User: The target is an MmcQ/YjbR family DNA-binding protein from Oenococcus oeni, possibly just one domain of it, and the binder is a nanobody.

Target sequence: MTNISLKSRIEHFQDFGNHLPHAKVYYREDWETLYFDLAGKMFGVMSLNAADNATVTLKGQPEANATLCEMYRDISAGYHMNKKHWIFIKLSTDELSDQEIEKMIENSYSLVFSNLSLSIRKSFAKVK

Starting nanobody: QVQLAESGGGLVQPGGSLRLSCSASGGNFFGFGSGWYRQAPGKQRELVASIIMLPGPRTNYADSVKGRFTISRDNVEKRVYLEMNNLKPEDTAVYYCNANWDGDDYWGQGTQVTVSS

Predicted starting complex, target first:
């Protein structure tokens, strides 16, 4: 994948995340990454720079994450204490389509949404 | 619940050195990212240095401190350090430790650093 195509993929996923209800995807200067924010909670981070090592990091259910890591060379688990809940996806991947990654972004969003406080979730249902 | 506490601040002469320490208790400390920020009177809080684990380990420094300050962390002791060398009066500020754990940002109460002759 060329750096131009990779840049377009990064821009596409940033736009995709920004269209999820109540979500914001913005550059976080202290981390030098794009930050996927829902009500102050992270549901992903993504490399800004279109380089071969560019990744997106997403939340998922531990069993599903383990299956994805077994199925795809371009998916790996994080080294962090919550490594069962977070996966790294290589953005230059030939194994995964944009639509498959979009679904993983949606799944990450949904997991974080379901863990928001009841009052926050109710406030989201109130506004459309 | 993650709780952060800063130590090591104080009064120092220009050209001097200080080592700040940030300790974490409760939960698992410094997972996705941690760092030091500072706020001088009448100014906005600004990044000083950060350690980011996503994707993979790297450090980031404000231009004003590059070559003078070094961030490090000790996962066993659950501490983040800021070595500050060749301190200047413009480094005078309250220094805050920050850590992100499982998607939530946590902040310490701050430690004062004053660089004055």
């Amino acid at each position: 994948m060329t750096n131009i195509s990779l840049k377009s993929r990064i821009e596409h996923f940033q736009d995709f995340g920004n269209h999820l209800p109540h979500a914001k995807v913005y550059y976080r200067e202290d981390w030098e990454t794009l930050y996927f924010d829902l009500a102050g909670k992270m549901f992903g981070v993504m490399s800004l720079n279109a380089a071969d090592n560019a990744t997106v990091t997403l939340k998922g259910q531990p069993e599903a994450n383990a299956t994805l890591c077994e199925m795809y060379r371009d998916i790996s688990a994080g080294y962090h204490m919550n490594k069962k809940h977070w996966i790294f996806i290589k953005l230059s991947t030939d194994e995964l389509s944009d639509q498959e990654i979009e679904k993983m972004i949606e799944n990450s969003y949904s997991l974080v949404f379901s863990n928001l406080s009841l009052s926050i979730r109710k406030s989201f249902a109130k506004v459309k | 619940q993650v709780q952060l506490a800063e130590s090591g601040g104080g009064l120092v002469q220009p050209g001097g050195s200080l080592r700040l320490s940030c300790s974490a208790s409760g939960g698992n400390f410094f997972g996705f990212g941690s760092g030091w920020y500072r706020q001088a009177p009448g100014k906005q809080r600004e990044l000083v240095a950060s350690i980011i684990m996503l994707p993979g380990p790297r450090t980031n420094y404000a231009d004003s401190v590059k070559g003078r300050f070094t961030i490090s962390r000790d996962n066993v002791e659950k501490r983040v350090y800021l070595e500050m060398n060749n301190l200047k009066p413009e480094d005078t500020a309250v220094y805050y430790c920050n850590a992100n754990w499982d998607g939530d940002d946590y902040w310490g109460q701050g430690t004062q650093v004053t660089v004055s002759s």

Where do they meet?

Model: The site spans strands and loops of the target. It includes exposed hydrophobic residues such as Trp31, Met42 and Trp86, the acidic Asp30 and Glu32, and the basic Arg28, Lys41 and Lys59. Numbering is sequential along each chain and follows no antibody scheme. All structures and binding effects described here are computed predictions, with no laboratory measurement behind them.

User: What happens with glutamate in place of Asp105 in the binder's CDR3?

Model: Asp105 forms a salt bridge with target Arg28. The substitution is predicted to strengthen binding, and this design becomes the running best. Glutamate keeps the bridge, and its extra methylene probably lets it reach the arginine more comfortably.

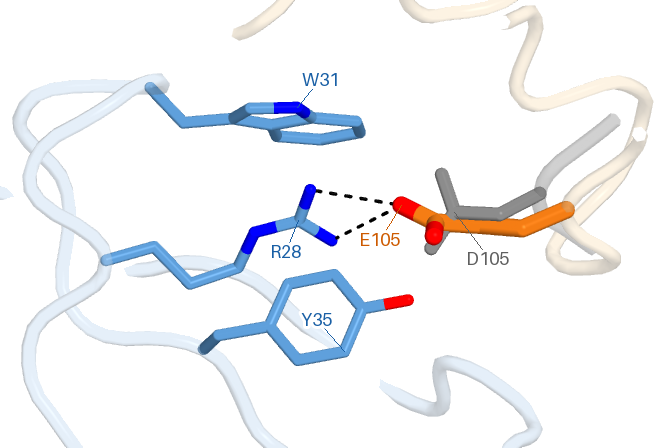
Glutamate in place of binder Asp105, near target Arg28, Trp31 and Tyr35, with the old side chain gray, the new one orange and target residues blue. Only one of the repeated predictions is pictured each time, with dashes for its possible hydrogen bonds; the discussion ignores those that don't recur across predictions.

User: How about valine in place of Gly33 in CDR1, with glutamate in place of Pro55 in CDR2?

Model: Gly33 only grazes target Trp31, and Pro55 rests against target Phe88. The pair scores above the running best, so both are carried forward. Val33 now lies against Trp31, while Glu55 keeps the Phe88 contact. Covering more of the tryptophan ring plausibly helps, but the two effects cannot be separated.

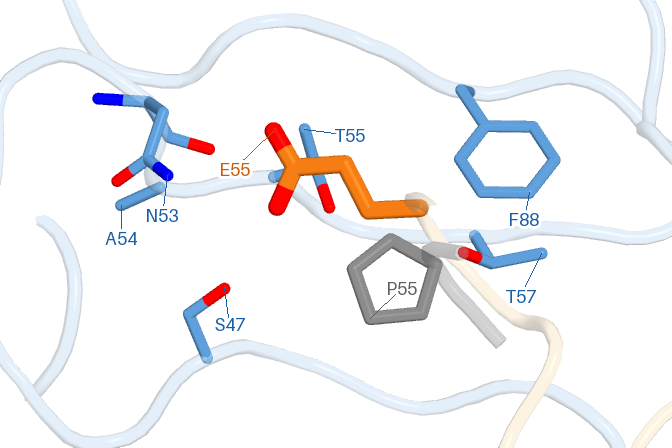
Glutamate in place of binder Pro55, near target Ser47, Thr55 and Phe88.

User: And leucine in place of Ser50 in CDR2?

Model: Ser50 hydrogen-bonds to the backbone of target Asp30. The modelled interaction gets stronger, and leucine is kept. It gives up that bond to nestle against Asp30, while binder Glu55 gains hydrogen bonds to target Thr33 and Ser47. A closer fit seems to outweigh the lost bond, along with two others lost nearby.

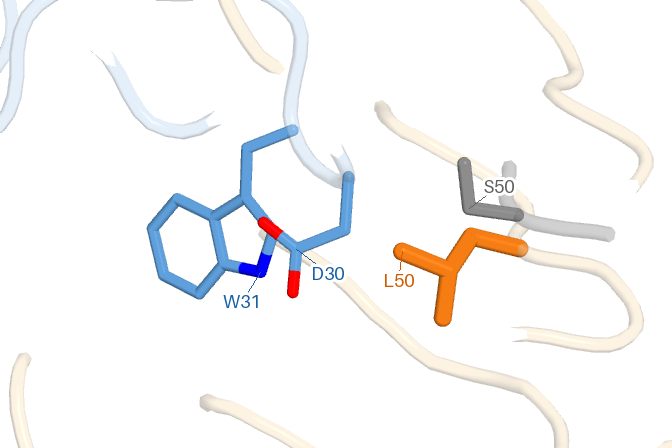
Leucine in place of binder Ser50, beside target Asp30 and Trp31.

User: What does tyrosine in place of Phe30 in CDR1 do?

Model: Phe30 has no lasting contact with the target. The design scores level with the running best and is not adopted. Tyr30 touches target Met81 and makes a backbone-to-backbone hydrogen bond with it, so added contacts need not bring a predicted gain.

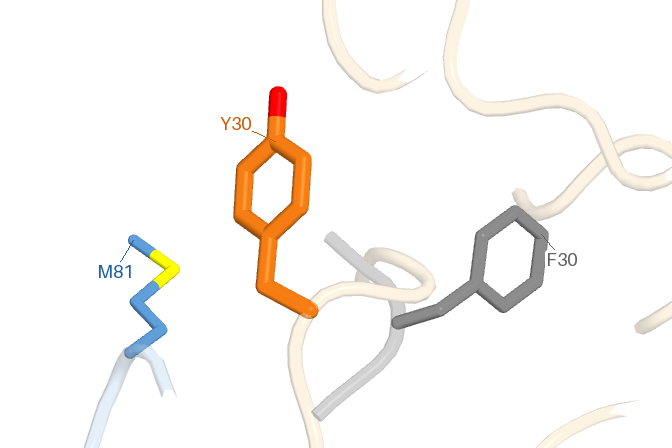
Tyrosine in place of binder Phe30, beside target Met81.

User: Suppose CDR2 has tyrosine in place of Ile52 and lysine in place of Arg58?

Model: Ile52 lies against target Trp31. Arg58 hydrogen-bonds to that residue's backbone and forms a salt bridge with target Glu32. This design is far inferior by the score and is dropped. Tyr52 still touches Trp31 and adds hydrogen bonds to the target backbone, but Lys58 holds no stable contact. Lysine may lack the reach and bonding geometry of arginine's guanidinium group, although the bulkier tyrosine could also be responsible.

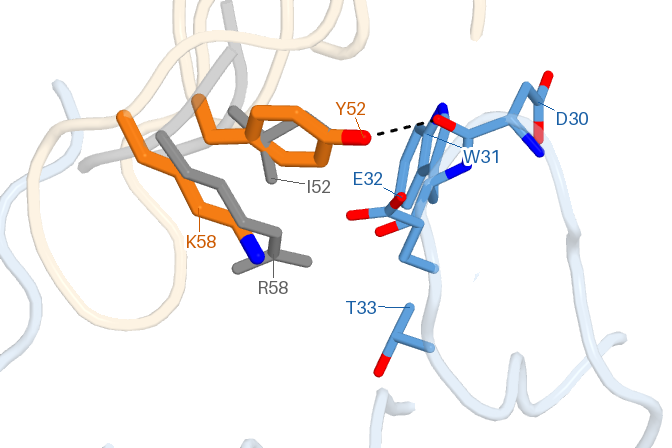
Tyrosine and lysine in place of binder Ile52 and Arg58, near target Asp30, Trp31, Glu32 and Thr33.

User: What about methionine in place of Phe32 in CDR1?

Model: Phe32 sits against target Met42 and Trp86. The substitution is predicted to be harmless but no help, so the running best stands. Methionine keeps both contacts and also reaches target Met81, suggesting that this hydrophobic patch does not require an aromatic partner.

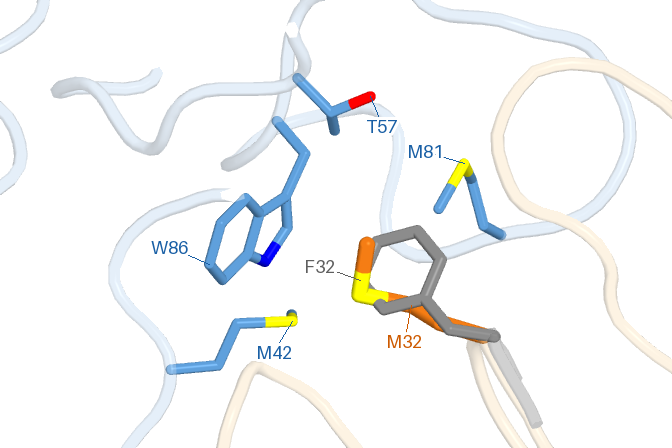
Methionine in place of binder Phe32, among target Met42, Met81 and Trp86.

User: And glutamine in place of Leu54 in CDR2?

Model: Leu54 contacts target Trp31 and Val45. The modelled interaction stays about as strong, and leucine remains. Glutamine trades those contacts for a hydrogen bond to target Thr33, while binder Glu55 loses its own bond to that threonine. The gains and losses may roughly cancel.

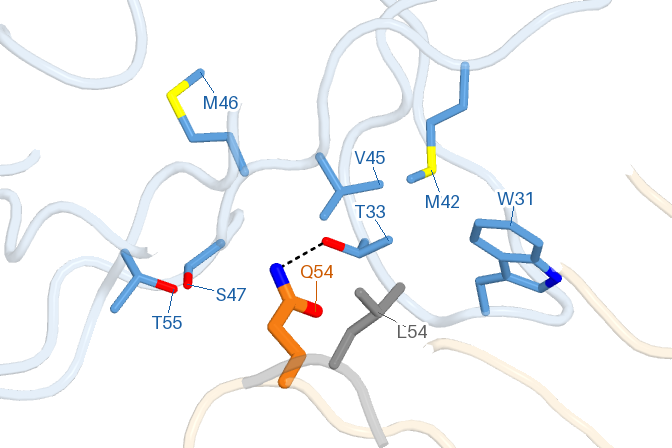
Glutamine in place of binder Leu54, near target Trp31, Thr33 and Val45.

User: How does the binder fare with tryptophan in place of Phe32, proline in place of Ile52, isoleucine in place of Leu54 and serine in place of Glu55?

Model: The first three old residues cover target Met42, Trp86, Trp31 and Val45, and Glu55 hydrogen-bonds to target Thr33 and Ser47. The design scores far below the running best and is discarded. The prediction settles on no reliable binding position, so contacts cannot explain the drop. Tryptophan might crowd the patch, or proline might distort CDR2, but neither is tested alone.

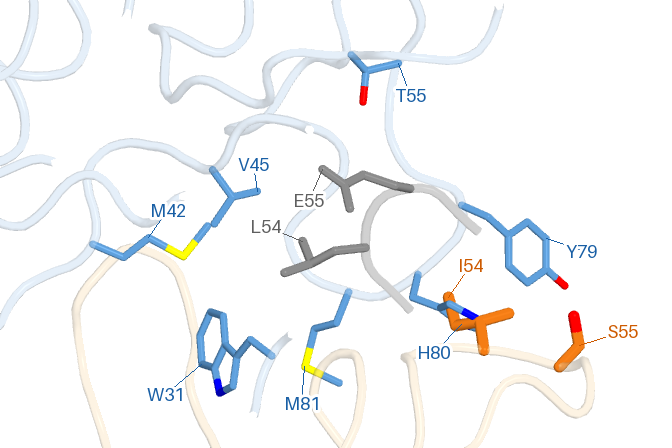
Isoleucine and serine in place of binder Leu54 and Glu55, laid onto the earlier design's pose near target Trp31, Val45 and Thr55.

User: What about lysine in place of Phe29, tyrosine in place of Phe30 and methionine in place of Phe32, all in CDR1, plus aspartate in place of Met53 in CDR2?

Model: Phe29 and Phe30 have no persistent target contacts, Phe32 meets target Met42 and Trp86, and Met53 leans on target His80. The combination is superior by the score and becomes the running best.

The pose shifts. Asp53 forms a salt bridge and a backbone hydrogen bond with target Lys83, which binder Met32 and Leu54 also engage. Lys29 stays free, and Tyr30 just brushes target Asn82. Since Tyr30 and Met32 each make little difference alone, the new charge pair is a plausible cause, though this design does not isolate it.

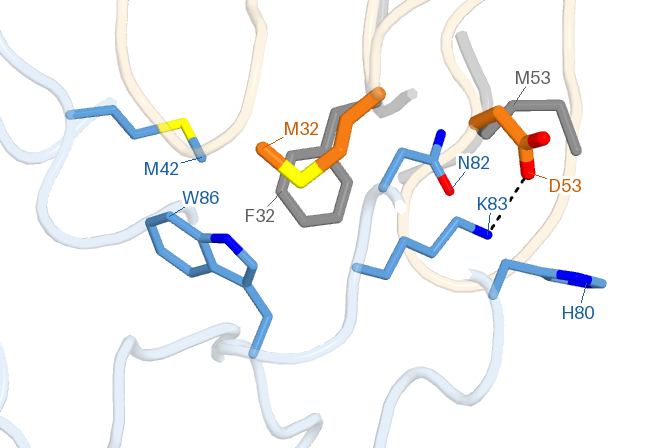
Methionine and aspartate in place of binder Phe32 and Met53, near target Met42, His80, Lys83 and Trp86.

User: What comes of lysine in place of Met32, phenylalanine in place of Val33, valine in place of Arg58 and, in CDR3, isoleucine in place of Asn100?

Model: Met32 touches target Met42, Lys83 and Trp86. The other three all contact target Trp31, with Arg58 also bridging to target Glu32. Together the substitutions are predicted to be very harmful, and none is kept. No trustworthy pose emerges, so the cause is uncertain. A charge on the hydrophobic patch, crowding around Trp31 or the missing arginine could each contribute.

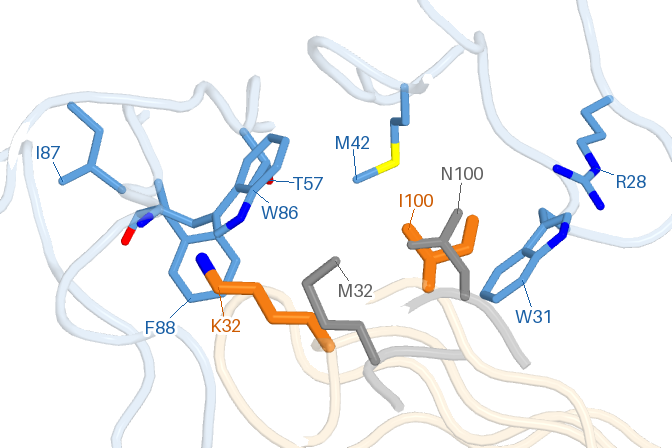
Lysine and isoleucine in place of binder Met32 and Asn100, with target Trp31, Met42 and Trp86.

User: And proline in place of Asn28 in CDR1, with leucine in place of Arg58?

Model: Asn28 skims target Met81, while Arg58 holds the target's Trp31 backbone and Glu32. The pair is predicted to weaken binding and is set aside. Neither new residue makes a stable contact, and some contacts with target Asn82 and Lys83 disappear. Leucine cannot supply arginine's charge or side-chain hydrogen bonds, a likely cost, though proline may also disturb CDR1.

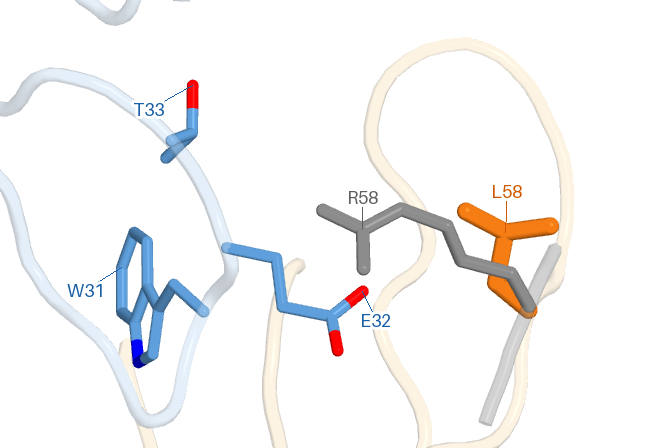
Leucine in place of binder Arg58, near target Trp31, Glu32 and Thr33.

User: What does glycine in place of Asp104 in CDR3 do?

Model: Asp104 forms a salt bridge with target Lys41. The score is essentially unchanged, and aspartate stays. Glycine hardly reaches the lysine, so the bridge appears dispensable, perhaps because water competes well for these charges.

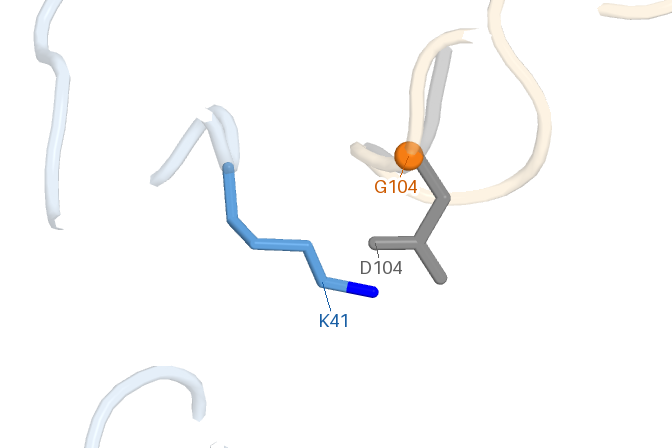
Glycine in place of binder Asp104, beside target Lys41.

User: How about restoring phenylalanine in place of Tyr30 in the binder?

Model: Tyr30 has only a glancing contact with target Asn82. The reversal scores about the same, leaving the running best in place. Phe30 has no regular target contact. As with the opposite swap, the hydroxyl seems to matter little.

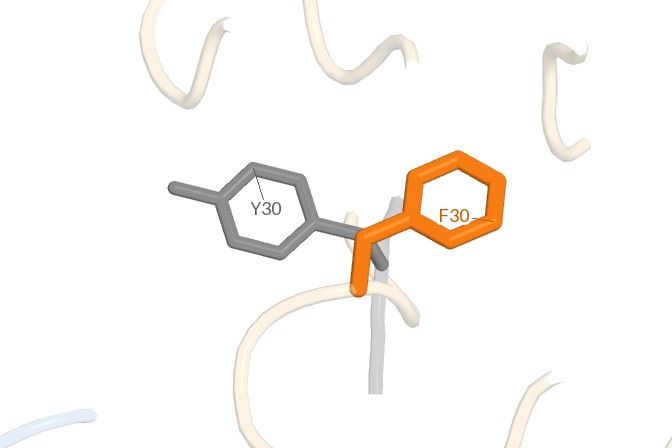
Phenylalanine in place of binder Tyr30, with no target residue close enough to be drawn.

User: And returning the binder to glycine in place of Val33 and aspartate in place of Glu105?

Model: Val33 lies against target Trp31, and Glu105 pairs with target Arg28. The modelled interaction gets weaker, so valine and glutamate stay. Both shorter residues only graze their partners. This fits the earlier predicted gain from Glu105, but leaves valine's own share unresolved.

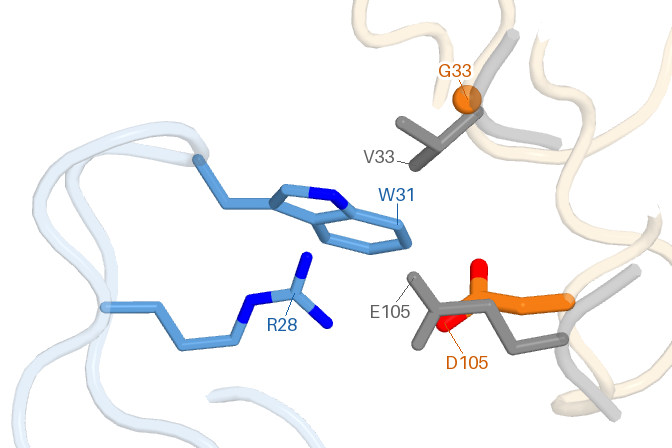
Aspartate and glycine in place of binder Glu105 and Val33, near target Arg28 and Trp31.

User: What happens with tyrosine in place of Asp53 in CDR2?

Model: Asp53 holds target Lys83 through a salt bridge and a backbone hydrogen bond. This design scores below the running best and is not kept. Tyrosine rests on target His80, as the original methionine does, and binder Met32 and Leu54 lose Lys83 too. Aspartate therefore probably anchors this whole group of contacts.

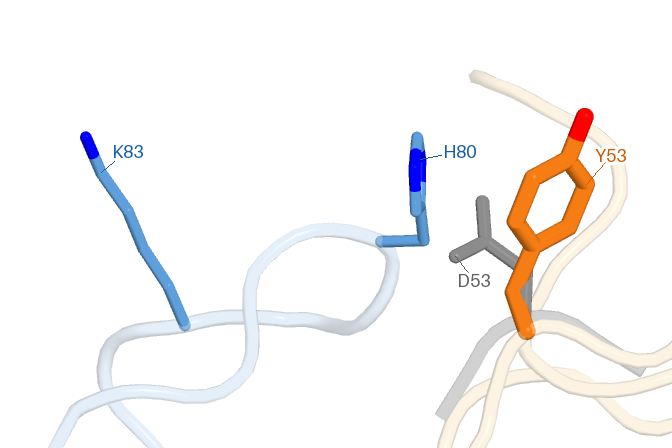
Tyrosine in place of binder Asp53, near target His80 and Lys83.

User: Which design is best overall?

Model: The one carrying Lys29, Tyr30, Met32, Val33, Leu50, Asp53, Glu55 and Glu105. It scores far above the start, and its interface is predicted with confidence.

Final nanobody: QVQLAESGGGLVQPGGSLRLSCSASGGNKYGMVSGWYRQAPGKQRELVALIIDLEGPRTNYADSVKGRFTISRDNVEKRVYLEMNNLKPEDTAVYYCNANWDGDEYWGQGTQVTVSS

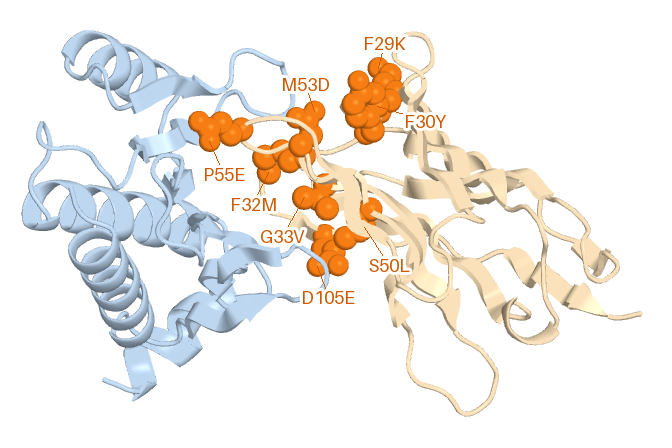
The whole final complex, with the target pale blue, the binder pale orange and side chains that differ from the start as orange spheres.

User: So what does this target want from a binder?

Model: The predictions favor acidic residues facing two of the target's basic ones: aspartate at binder position 53 for Lys83, and the longer glutamate at 105 for Arg28. They also favor hydrophobic cover, with leucine at binder position 50 against target Asp30, and methionine or phenylalanine at 32 against target Met42 and Trp86. Binder Val33, Ile52 and Asn100 surround target Trp31, though their separate contributions are unknown.

Binder Arg58 looks worth keeping for the target's Trp31 backbone and Glu32: every design replacing it scores lower, although each has other substitutions too. Binder Tyr37 and Asp102 hydrogen-bond to target Asp30 and Trp86 respectively, but are never varied. Binder positions 30, 54 and 104 tolerate the single substitutions tried.

The predictions argue against tyrosine at binder position 53, aspartate at 105, and changing several residues at once around the target's Trp31, Met42 and Trp86.